# Designing a minibinder against Bifidobacterium RecX

The binder covers a surface near the amino terminus of the target, the regulatory protein RecX from Bifidobacterium. Helices and loops there form a hydrophobic patch bordered by charged side chains, and the 65-residue binder lays two helices against it. Every structure and binding outcome here is computed, and nothing has been measured.

Target sequence: MRLLDAADRPSGALRDRLIDKGYDDETVAAVVDRLIEVGLVDDESYAQSAVRYCVGRLMGYRGAVMELARKGVDRPLAERVCDEARMSGVFEDAAWELGRRSAAKTQGMDPKVRKRRFWSSGGRKGHDAETLRAVAHELFD

Starting binder: MKKSEEEEIEENLEYIKKQRKRYLEKKEKALKLIEDVDNPQIKSLYYEYEPLMYEDYIRAIKKVQ

Each trial edits the incumbent, the best binder so far, and is compared with it.

## 1. Positions 42 and 60

The edits, both on the binder's second helix, are isoleucine 42 to tyrosine and alanine 60 to isoleucine. Ile42 grazes target Thr27 and Val31, and Ala60 grazes target Ala7.

The pair is predicted to be severely damaging. No reliable complex emerges, perhaps because one or both larger side chains lack room.

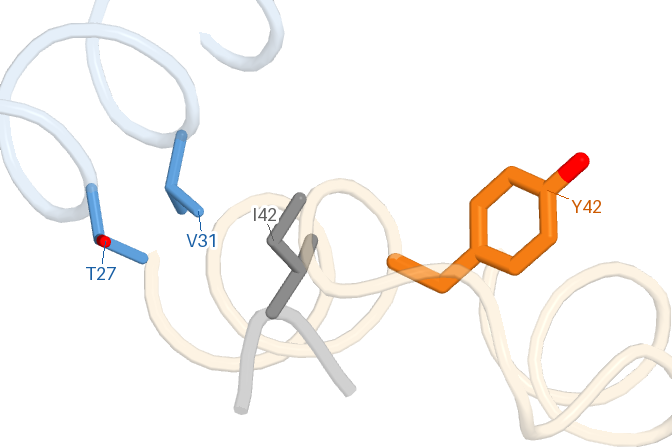
Isoleucine 42 to tyrosine, overlaid on the incumbent's pose near Thr27 and Val31, with the old side chain gray, the new one orange and target residues blue. These views use one predicted model apiece and draw its polar contacts as dashes; the discussion ignores those that don't recur across predictions.

## 2. Positions 44, 55 and 59

This trial changes serine 44 to tyrosine, glutamate 55 to aspartate and arginine 59 to lysine. Ser44 hydrogen-bonds to target Tyr23, Glu55 forms salt bridges with target Arg9 and Arg17, and Arg59 lies near the like-charged Arg9.

The modelled interaction gets far weaker, and the binder's placement becomes uncertain. Aspartate may be too short to reach both arginines, though no edit is isolated.

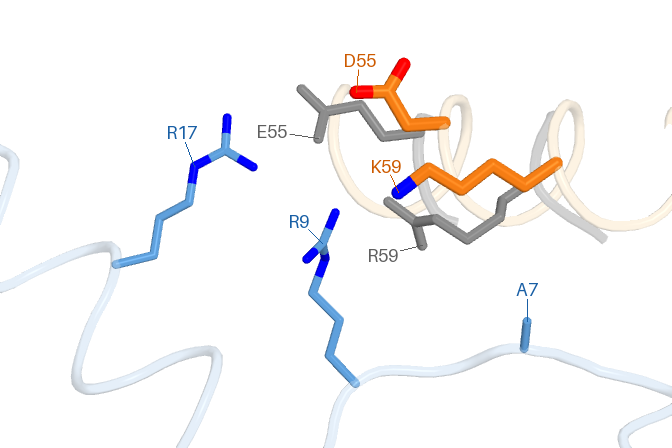
Arginine 59 to lysine and glutamate 55 to aspartate, with target Ala7, Arg9 and Arg17.

## 3. Positions 44, 48 and 59

Serine 44 to tyrosine returns, with glutamate 48 to leucine and arginine 59 to leucine. Ser44 and Glu48 both hydrogen-bond to target Tyr23. Glu48 also pairs with target Lys21, while Arg59 neighbors target Arg9.

This variant is expected to be a much weaker binder. It has no dependable pose, plausibly because those polar bonds cannot survive the edits.

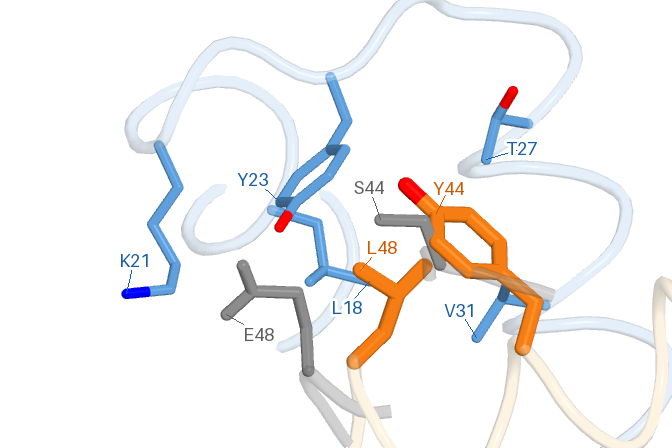
Glutamate 48 to leucine and serine 44 to tyrosine, with target Leu18, Lys21, Tyr23, Thr27 and Val31.

## 4. Position 48

The only edit is glutamate 48 to phenylalanine, replacing the partner of target Lys21 and Tyr23.

By the score, the result is far inferior. The complex is no longer predicted reliably, probably because a nonpolar ring can neither balance the lysine's charge nor accept the tyrosine's hydrogen bond.

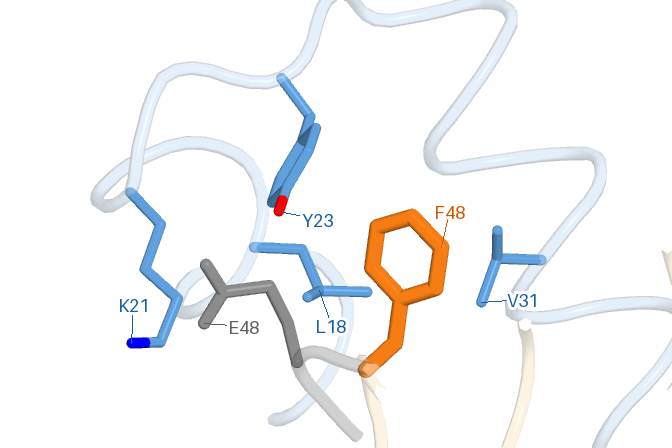
Glutamate 48 to phenylalanine, with target Leu18, Lys21, Tyr23 and Val31.

## 5. Positions 15 and 45

Here the edits are tyrosine 15 to glutamate and leucine 45 to methionine. Tyr15, on the first helix, brushes target Leu4. Leu45 nestles among target Leu18, Tyr23, Thr27, Val28 and Val31.

The variant is predicted to bind more weakly. Met45 keeps the same neighbors, but binder Glu48 loses its hydrogen bond to Tyr23. Glu15 rests on Leu4 close to target Asp5, so charge repulsion may also contribute.

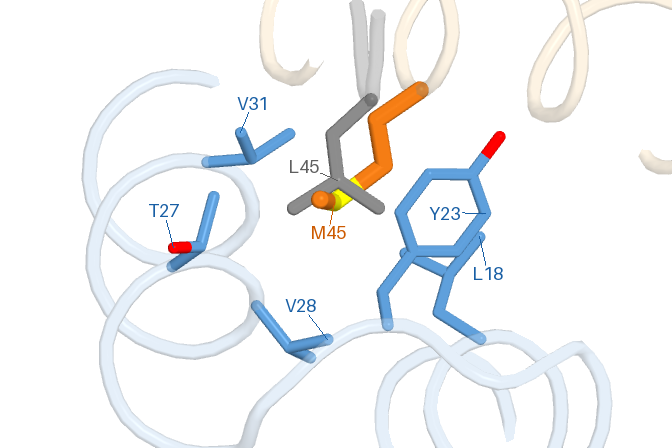
Leucine 45 to methionine, with target Leu18, Tyr23, Thr27, Val28 and Val31.

## 6. Position 26

The edit is lysine 26 to leucine, on the first helix. Lys26 forms a salt bridge with target Asp8, lies against target Leu40 and hydrogen-bonds to its backbone.

The change is predicted to be highly damaging and leaves the pose unresolved. Leucine preserves hydrophobic character, so the missing charged amino group is the likely problem.

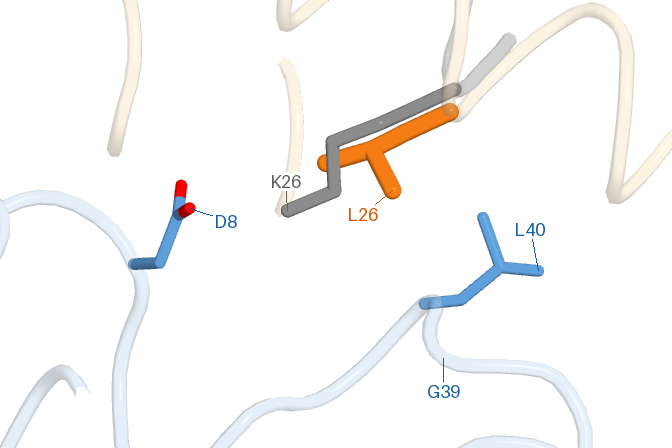
Lysine 26 to leucine, overlaid on the incumbent's pose near target Asp8, Gly39 and Leu40.

## 7. Position 48

This trial changes glutamate 48 to tryptophan, at the position linked to target Lys21 and Tyr23.

The modelled interaction gets much weaker, with no trustworthy placement. As with phenylalanine, aromatic surface appears to be a poor substitute for the carboxylate.

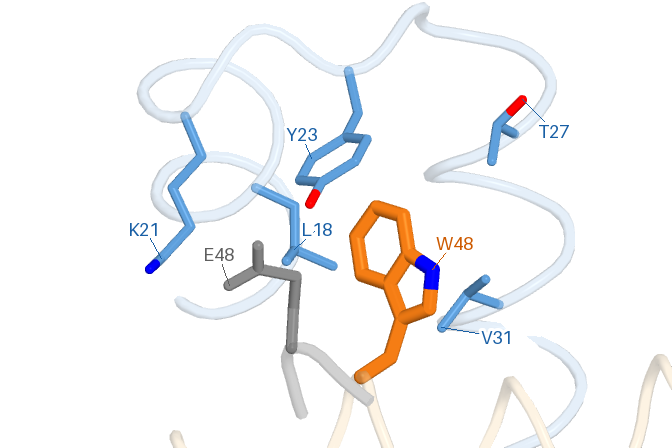
Glutamate 48 to tryptophan, with target Leu18, Lys21, Tyr23, Thr27 and Val31.

## 8. Position 45

The edit is leucine 45 to valine, in the pocket lined by target Leu18, Tyr23, Thr27, Val28 and Val31.

This variant is predicted to bind more tightly and becomes the incumbent. Val45 retains Leu18, Tyr23 and Val31, and binder Leu52 now reaches Leu18, although binder Ser44 loses its hydrogen bond to Tyr23. The shorter side chain may let the helix settle more snugly.

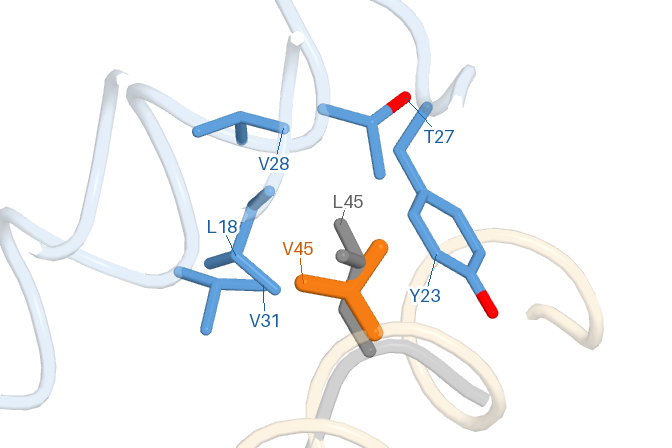
Leucine 45 to valine, with target Leu18, Tyr23, Thr27, Val28 and Val31.

## 9. Position 33

The edit is leucine 33 to tryptophan. In the incumbent, this first-helix leucine leans on target Val38.

A far weaker binder is expected. Trp33 contacts target Arg34 and Leu35, while binder Tyr46 loses target Val31 and Leu35, and binder Tyr49 loses target Leu40. The large ring seems to displace its neighbors from the hydrophobic patch.

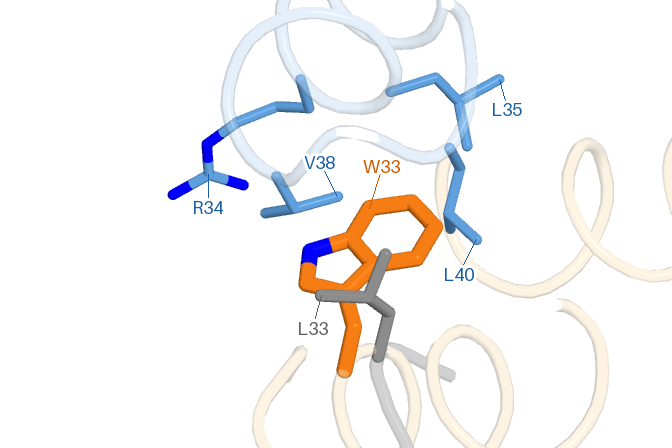
Leucine 33 to tryptophan, with target Arg34, Leu35, Val38 and Leu40.

## 10. Position 33

Leucine 33 to lysine alters the same contact with target Val38.

The variant is markedly inferior by the score. Lys33 still touches Val38, but binder Lys29 no longer rests against it. That small shift hardly explains so large an effect, though positive charge near target Arg34 may be unfavorable.

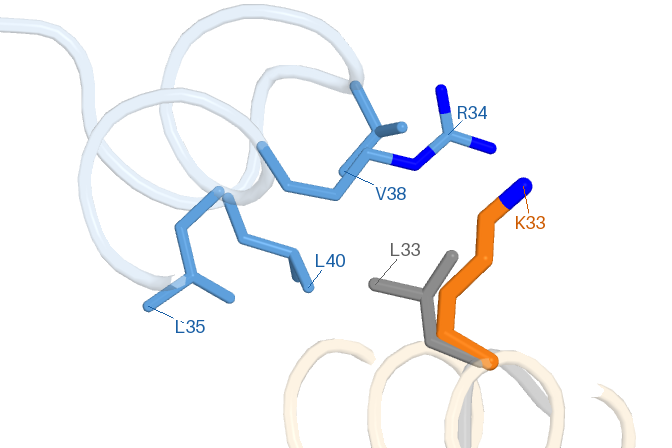
Leucine 33 to lysine, with target Arg34, Leu35, Val38 and Leu40.

## 11. Positions 13, 42 and 63

The edits are leucine 13 to glutamate, isoleucine 42 to alanine and lysine 63 to glutamine. Leu13 has no lasting target contact, Ile42 skims target Thr27 and Val31, and Lys63 skims target Leu4 and Asp5.

The combination is predicted to be advantageous, and all three edits carry forward. Gln63 lies against Leu4 and Asp5 and hydrogen-bonds to the Asp5 backbone, while Glu13 and Ala42 add no firm contacts. Binder Leu33 and Tyr46 gain target Arg34, and Val45 gains target Val28. The glutamine may secure the helix end, but its share cannot be separated.

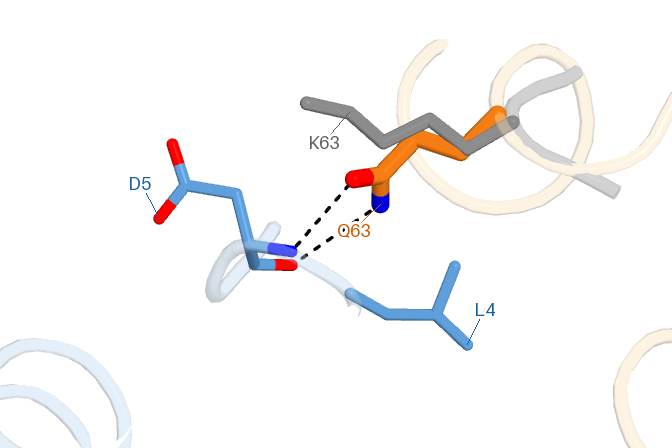
Lysine 63 to glutamine, with target Leu4 and Asp5.

## 12. Positions 44 and 49

This trial changes serine 44 to lysine and tyrosine 49 to phenylalanine. Ser44 now only brushes target Tyr23. Tyr49 sits among target Leu14, Leu35, Leu40 and Val41 and hydrogen-bonds to the Leu40 backbone.

The modelled interaction gets stronger, so both edits join the incumbent. Phe49 keeps the hydrophobic contacts without the hydrogen bond, and Lys44 remains peripheral. Binder Lys26 also loses its bond to Leu40, while binder Asp56 is no longer close to the like-charged target Asp8. The greasy pocket may prefer a ring without a hydroxyl, although neither edit is tested alone.

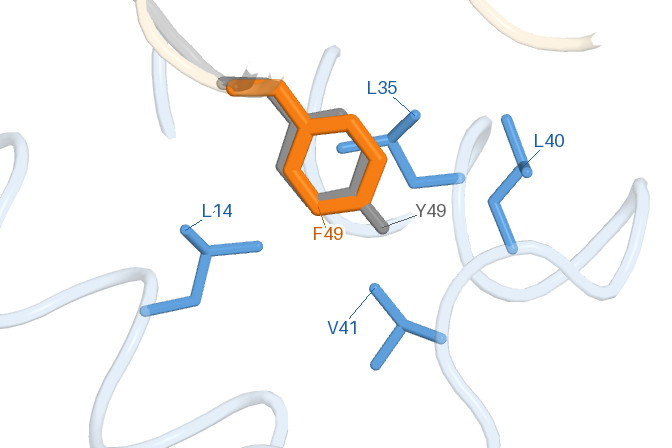
Tyrosine 49 to phenylalanine, with target Leu14, Leu35, Leu40 and Val41.

## 13. Positions 33, 52 and 60

The edits are leucine 33 to proline, leucine 52 to asparagine and alanine 60 to valine. Leu33 now contacts target Arg34, and Ala60 target Ala7. Leu52 lies against target Arg9, Arg17 and Leu18, with a backbone hydrogen bond to Arg9.

The variant is predicted to bind far more weakly, and no credible complex forms. Proline tends to disrupt helices and asparagine gives up hydrophobic surface, so several causes are plausible.

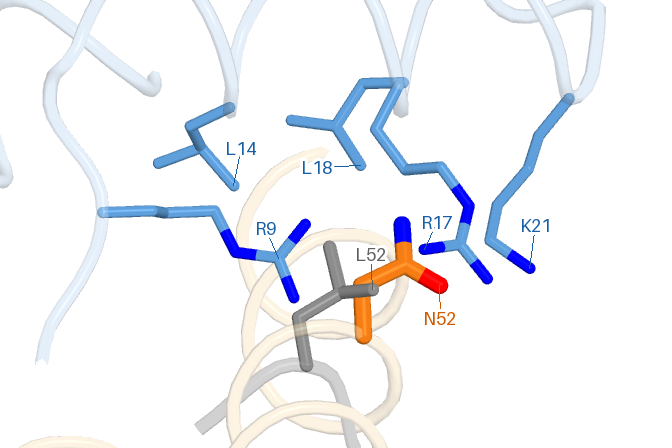
Leucine 52 to asparagine, overlaid on the incumbent's pose near target Arg9, Leu14, Arg17, Leu18 and Lys21.

## 14. Positions 29 and 45

Lysine 29 to valine accompanies valine 45 to alanine. Lys29 touches target Val38 and Leu40 and hydrogen-bonds to the Val38 backbone. Val45 fills the pocket between target Leu18, Tyr23, Thr27, Val28 and Val31.

The design is expected to be a weaker binder. Val29 keeps only Leu40, Ala45 keeps only Tyr23, and binder Leu52 loses Leu18. Both replacements are probably too short.

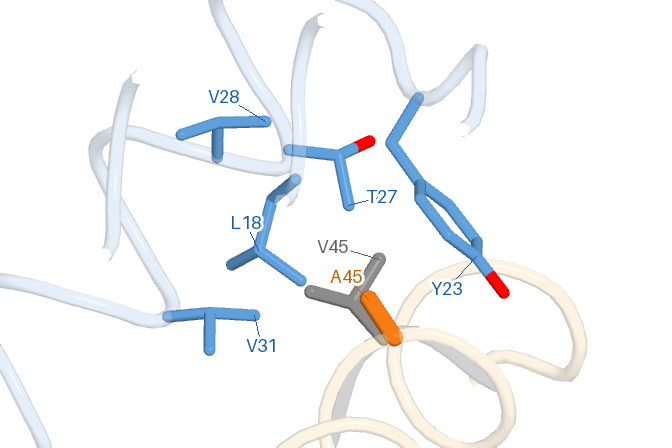
Valine 45 to alanine, with target Leu18, Tyr23, Thr27, Val28 and Val31.

## 15. Positions 45 and 64

The edits are valine 45 to leucine, in the pocket beside target Tyr23, and valine 64 to glutamate. Val64 lightly touches target Arg2 and Leu4.

The pair is predicted to be very damaging. Leu45 has the same neighbors as valine, but binder Glu48 stops resting on target Leu18 and Lys21. Glu64 makes no stable contact, and binder Glu8 loses its salt bridge to Arg2. Leucine may prop the helix away, consistent with trial 8, though Glu64 could contribute.

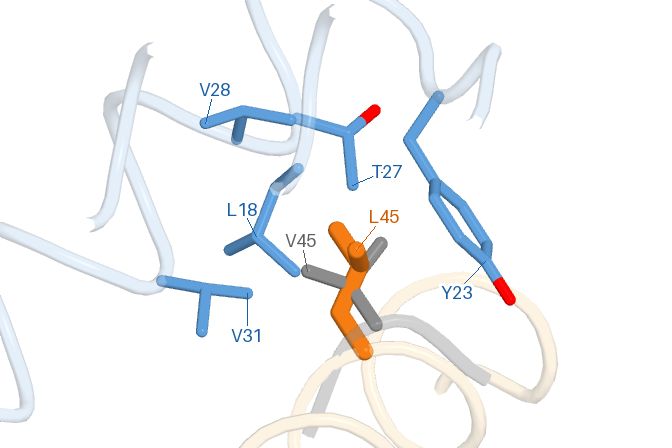
Valine 45 to leucine, with target Leu18, Tyr23, Thr27, Val28 and Val31.

## 16. Position 41

The edit is glutamine 41 to histidine, where the second helix grazes target Thr27.

It is predicted to be tolerated, with little change, and the incumbent stays. His41 rests on Thr27 and hydrogen-bonds to target Asp24, while binder Val45 loses target Val28. The gain and loss may cancel.

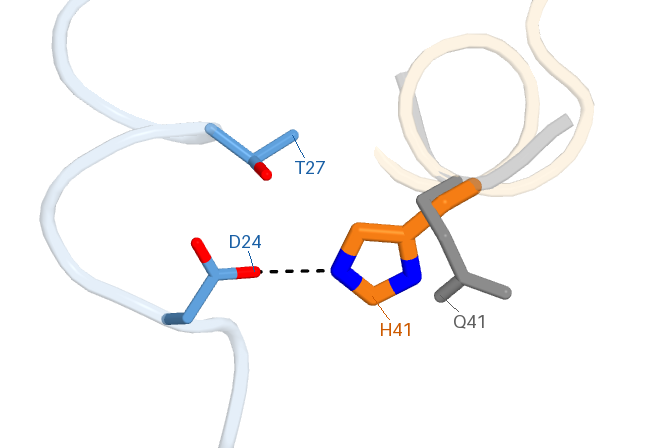
Glutamine 41 to histidine, with target Asp24 and Thr27.

## 17. Positions 11, 45 and 48

This trial changes glutamate 11 to arginine, valine 45 to isoleucine and glutamate 48 to glycine. Glu11 brushes target Met1, Val45 occupies its pocket, and Glu48 engages target Leu18, Lys21 and Tyr23.

By the score, the variant is greatly inferior. Ile45 keeps the pocket contacts except target Val28, but neither Arg11 nor Gly48 holds the target. New contacts with target Leu3, Leu4 and Asp5 do not compensate. Given trials 4 and 7, losing the carboxylate at 48 is the leading suspect.

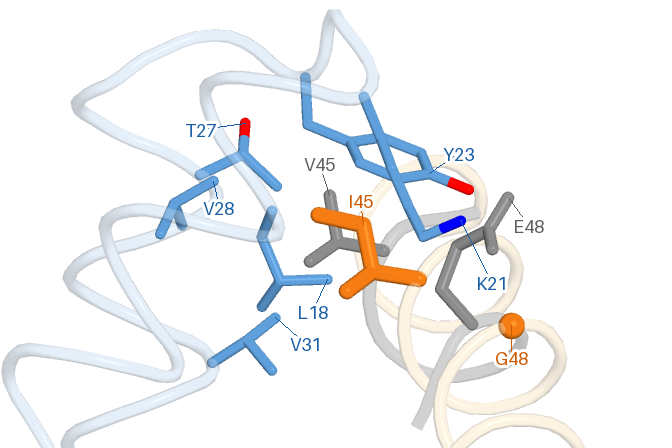
Valine 45 to isoleucine and glutamate 48 to glycine, with target Leu18, Lys21, Tyr23, Thr27, Val28 and Val31.

## 18. Positions 46 and 49

The edits are tyrosine 46 to methionine and phenylalanine 49 to asparagine. Tyr46 covers target Val31, Arg34 and Leu35, and Phe49 sits among target Leu14, Leu35, Leu40 and Val41.

The modelled interaction gets far weaker. The binder shifts: Met46 loses Leu35, and Asn49 leaves the pocket to hydrogen-bond with target Lys21 and Tyr23. Salt bridges from binder Glu8 and Arg22 also vanish, suggesting that the rings help hold the whole pose.

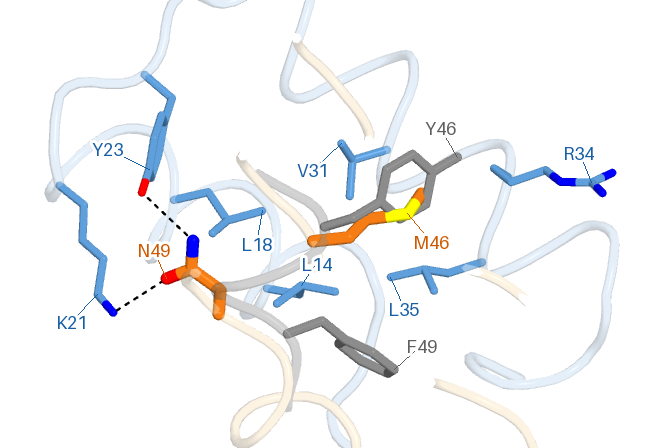
Phenylalanine 49 to asparagine and tyrosine 46 to methionine, with target Leu14, Leu18, Lys21, Tyr23, Val31, Arg34 and Leu35.

## 19. Positions 46, 49 and 52

The edits are tyrosine 46 to phenylalanine, phenylalanine 49 to histidine and leucine 52 to alanine. The two original rings flank target Leu35, and Leu52 touches target Arg9, Arg17 and Leu18.

Much weaker binding is predicted, without a settled pose. A polar ring at 49 and a truncated side chain at 52 could each undermine the hydrophobic contact.

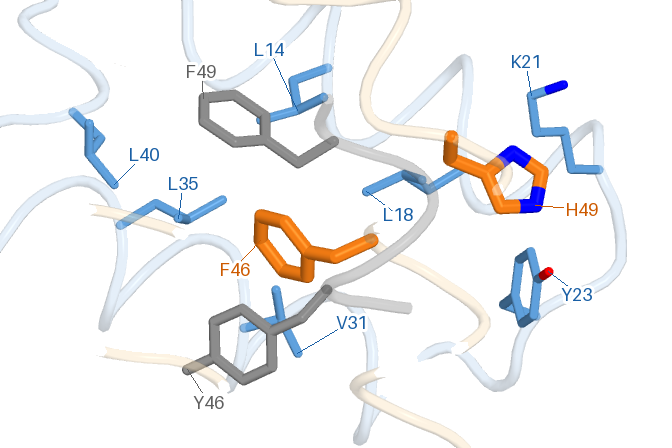
Phenylalanine 49 to histidine and tyrosine 46 to phenylalanine, overlaid on the incumbent's pose near target Leu14, Leu18, Lys21, Tyr23, Val31, Leu35 and Leu40.

## The final design and what RecX favors

The best design comes from trial 12 and carries Glu13, Ala42, Lys44, Val45, Phe49 and Gln63. It is expected to be a far stronger binder than the start, with a confidently predicted interface.

Final binder: MKKSEEEEIEENEEYIKKQRKRYLEKKEKALKLIEDVDNPQAKKVYYEFEPLMYEDYIRAIKQVQ

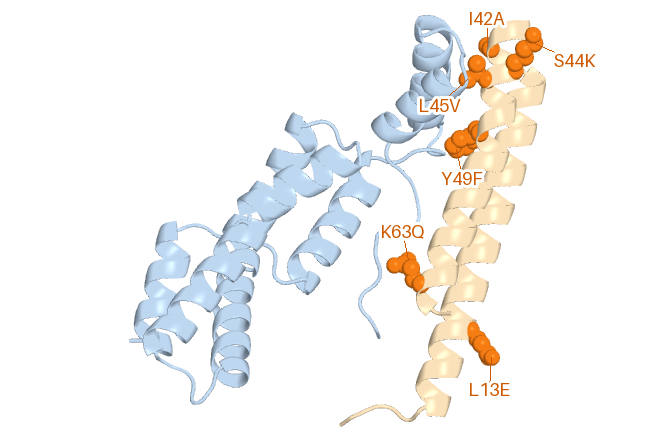
The final complex, with the target pale blue, the binder pale orange and side chains that differ from the start as orange spheres.

The predictions favor a closely fitted hydrophobic center on the binder's second helix: compact valine at 45, tyrosine at 46, phenylalanine at 49 and leucine at 52. Only the preference for valine over leucine rests on a single edit. On the first helix, leucine suits position 33 better than tryptophan or lysine.

Around this center, the predictions favor complementary charges, most clearly binder Glu48 facing target Lys21 and binder Lys26 facing target Asp8. Binder Arg22 also pairs with Asp8, while Glu55 and Asp56 meet target Arg9. Binder Lys29 and Gln63 hydrogen-bond to the target's backbone.

The models argue against hydrophobic replacements at 26 and 48 and against extra bulk at 33. With less certainty, because the edits come in groups, they also disfavor polar side chains at 49, small or polar ones at 52, and enlarging 42 and 60.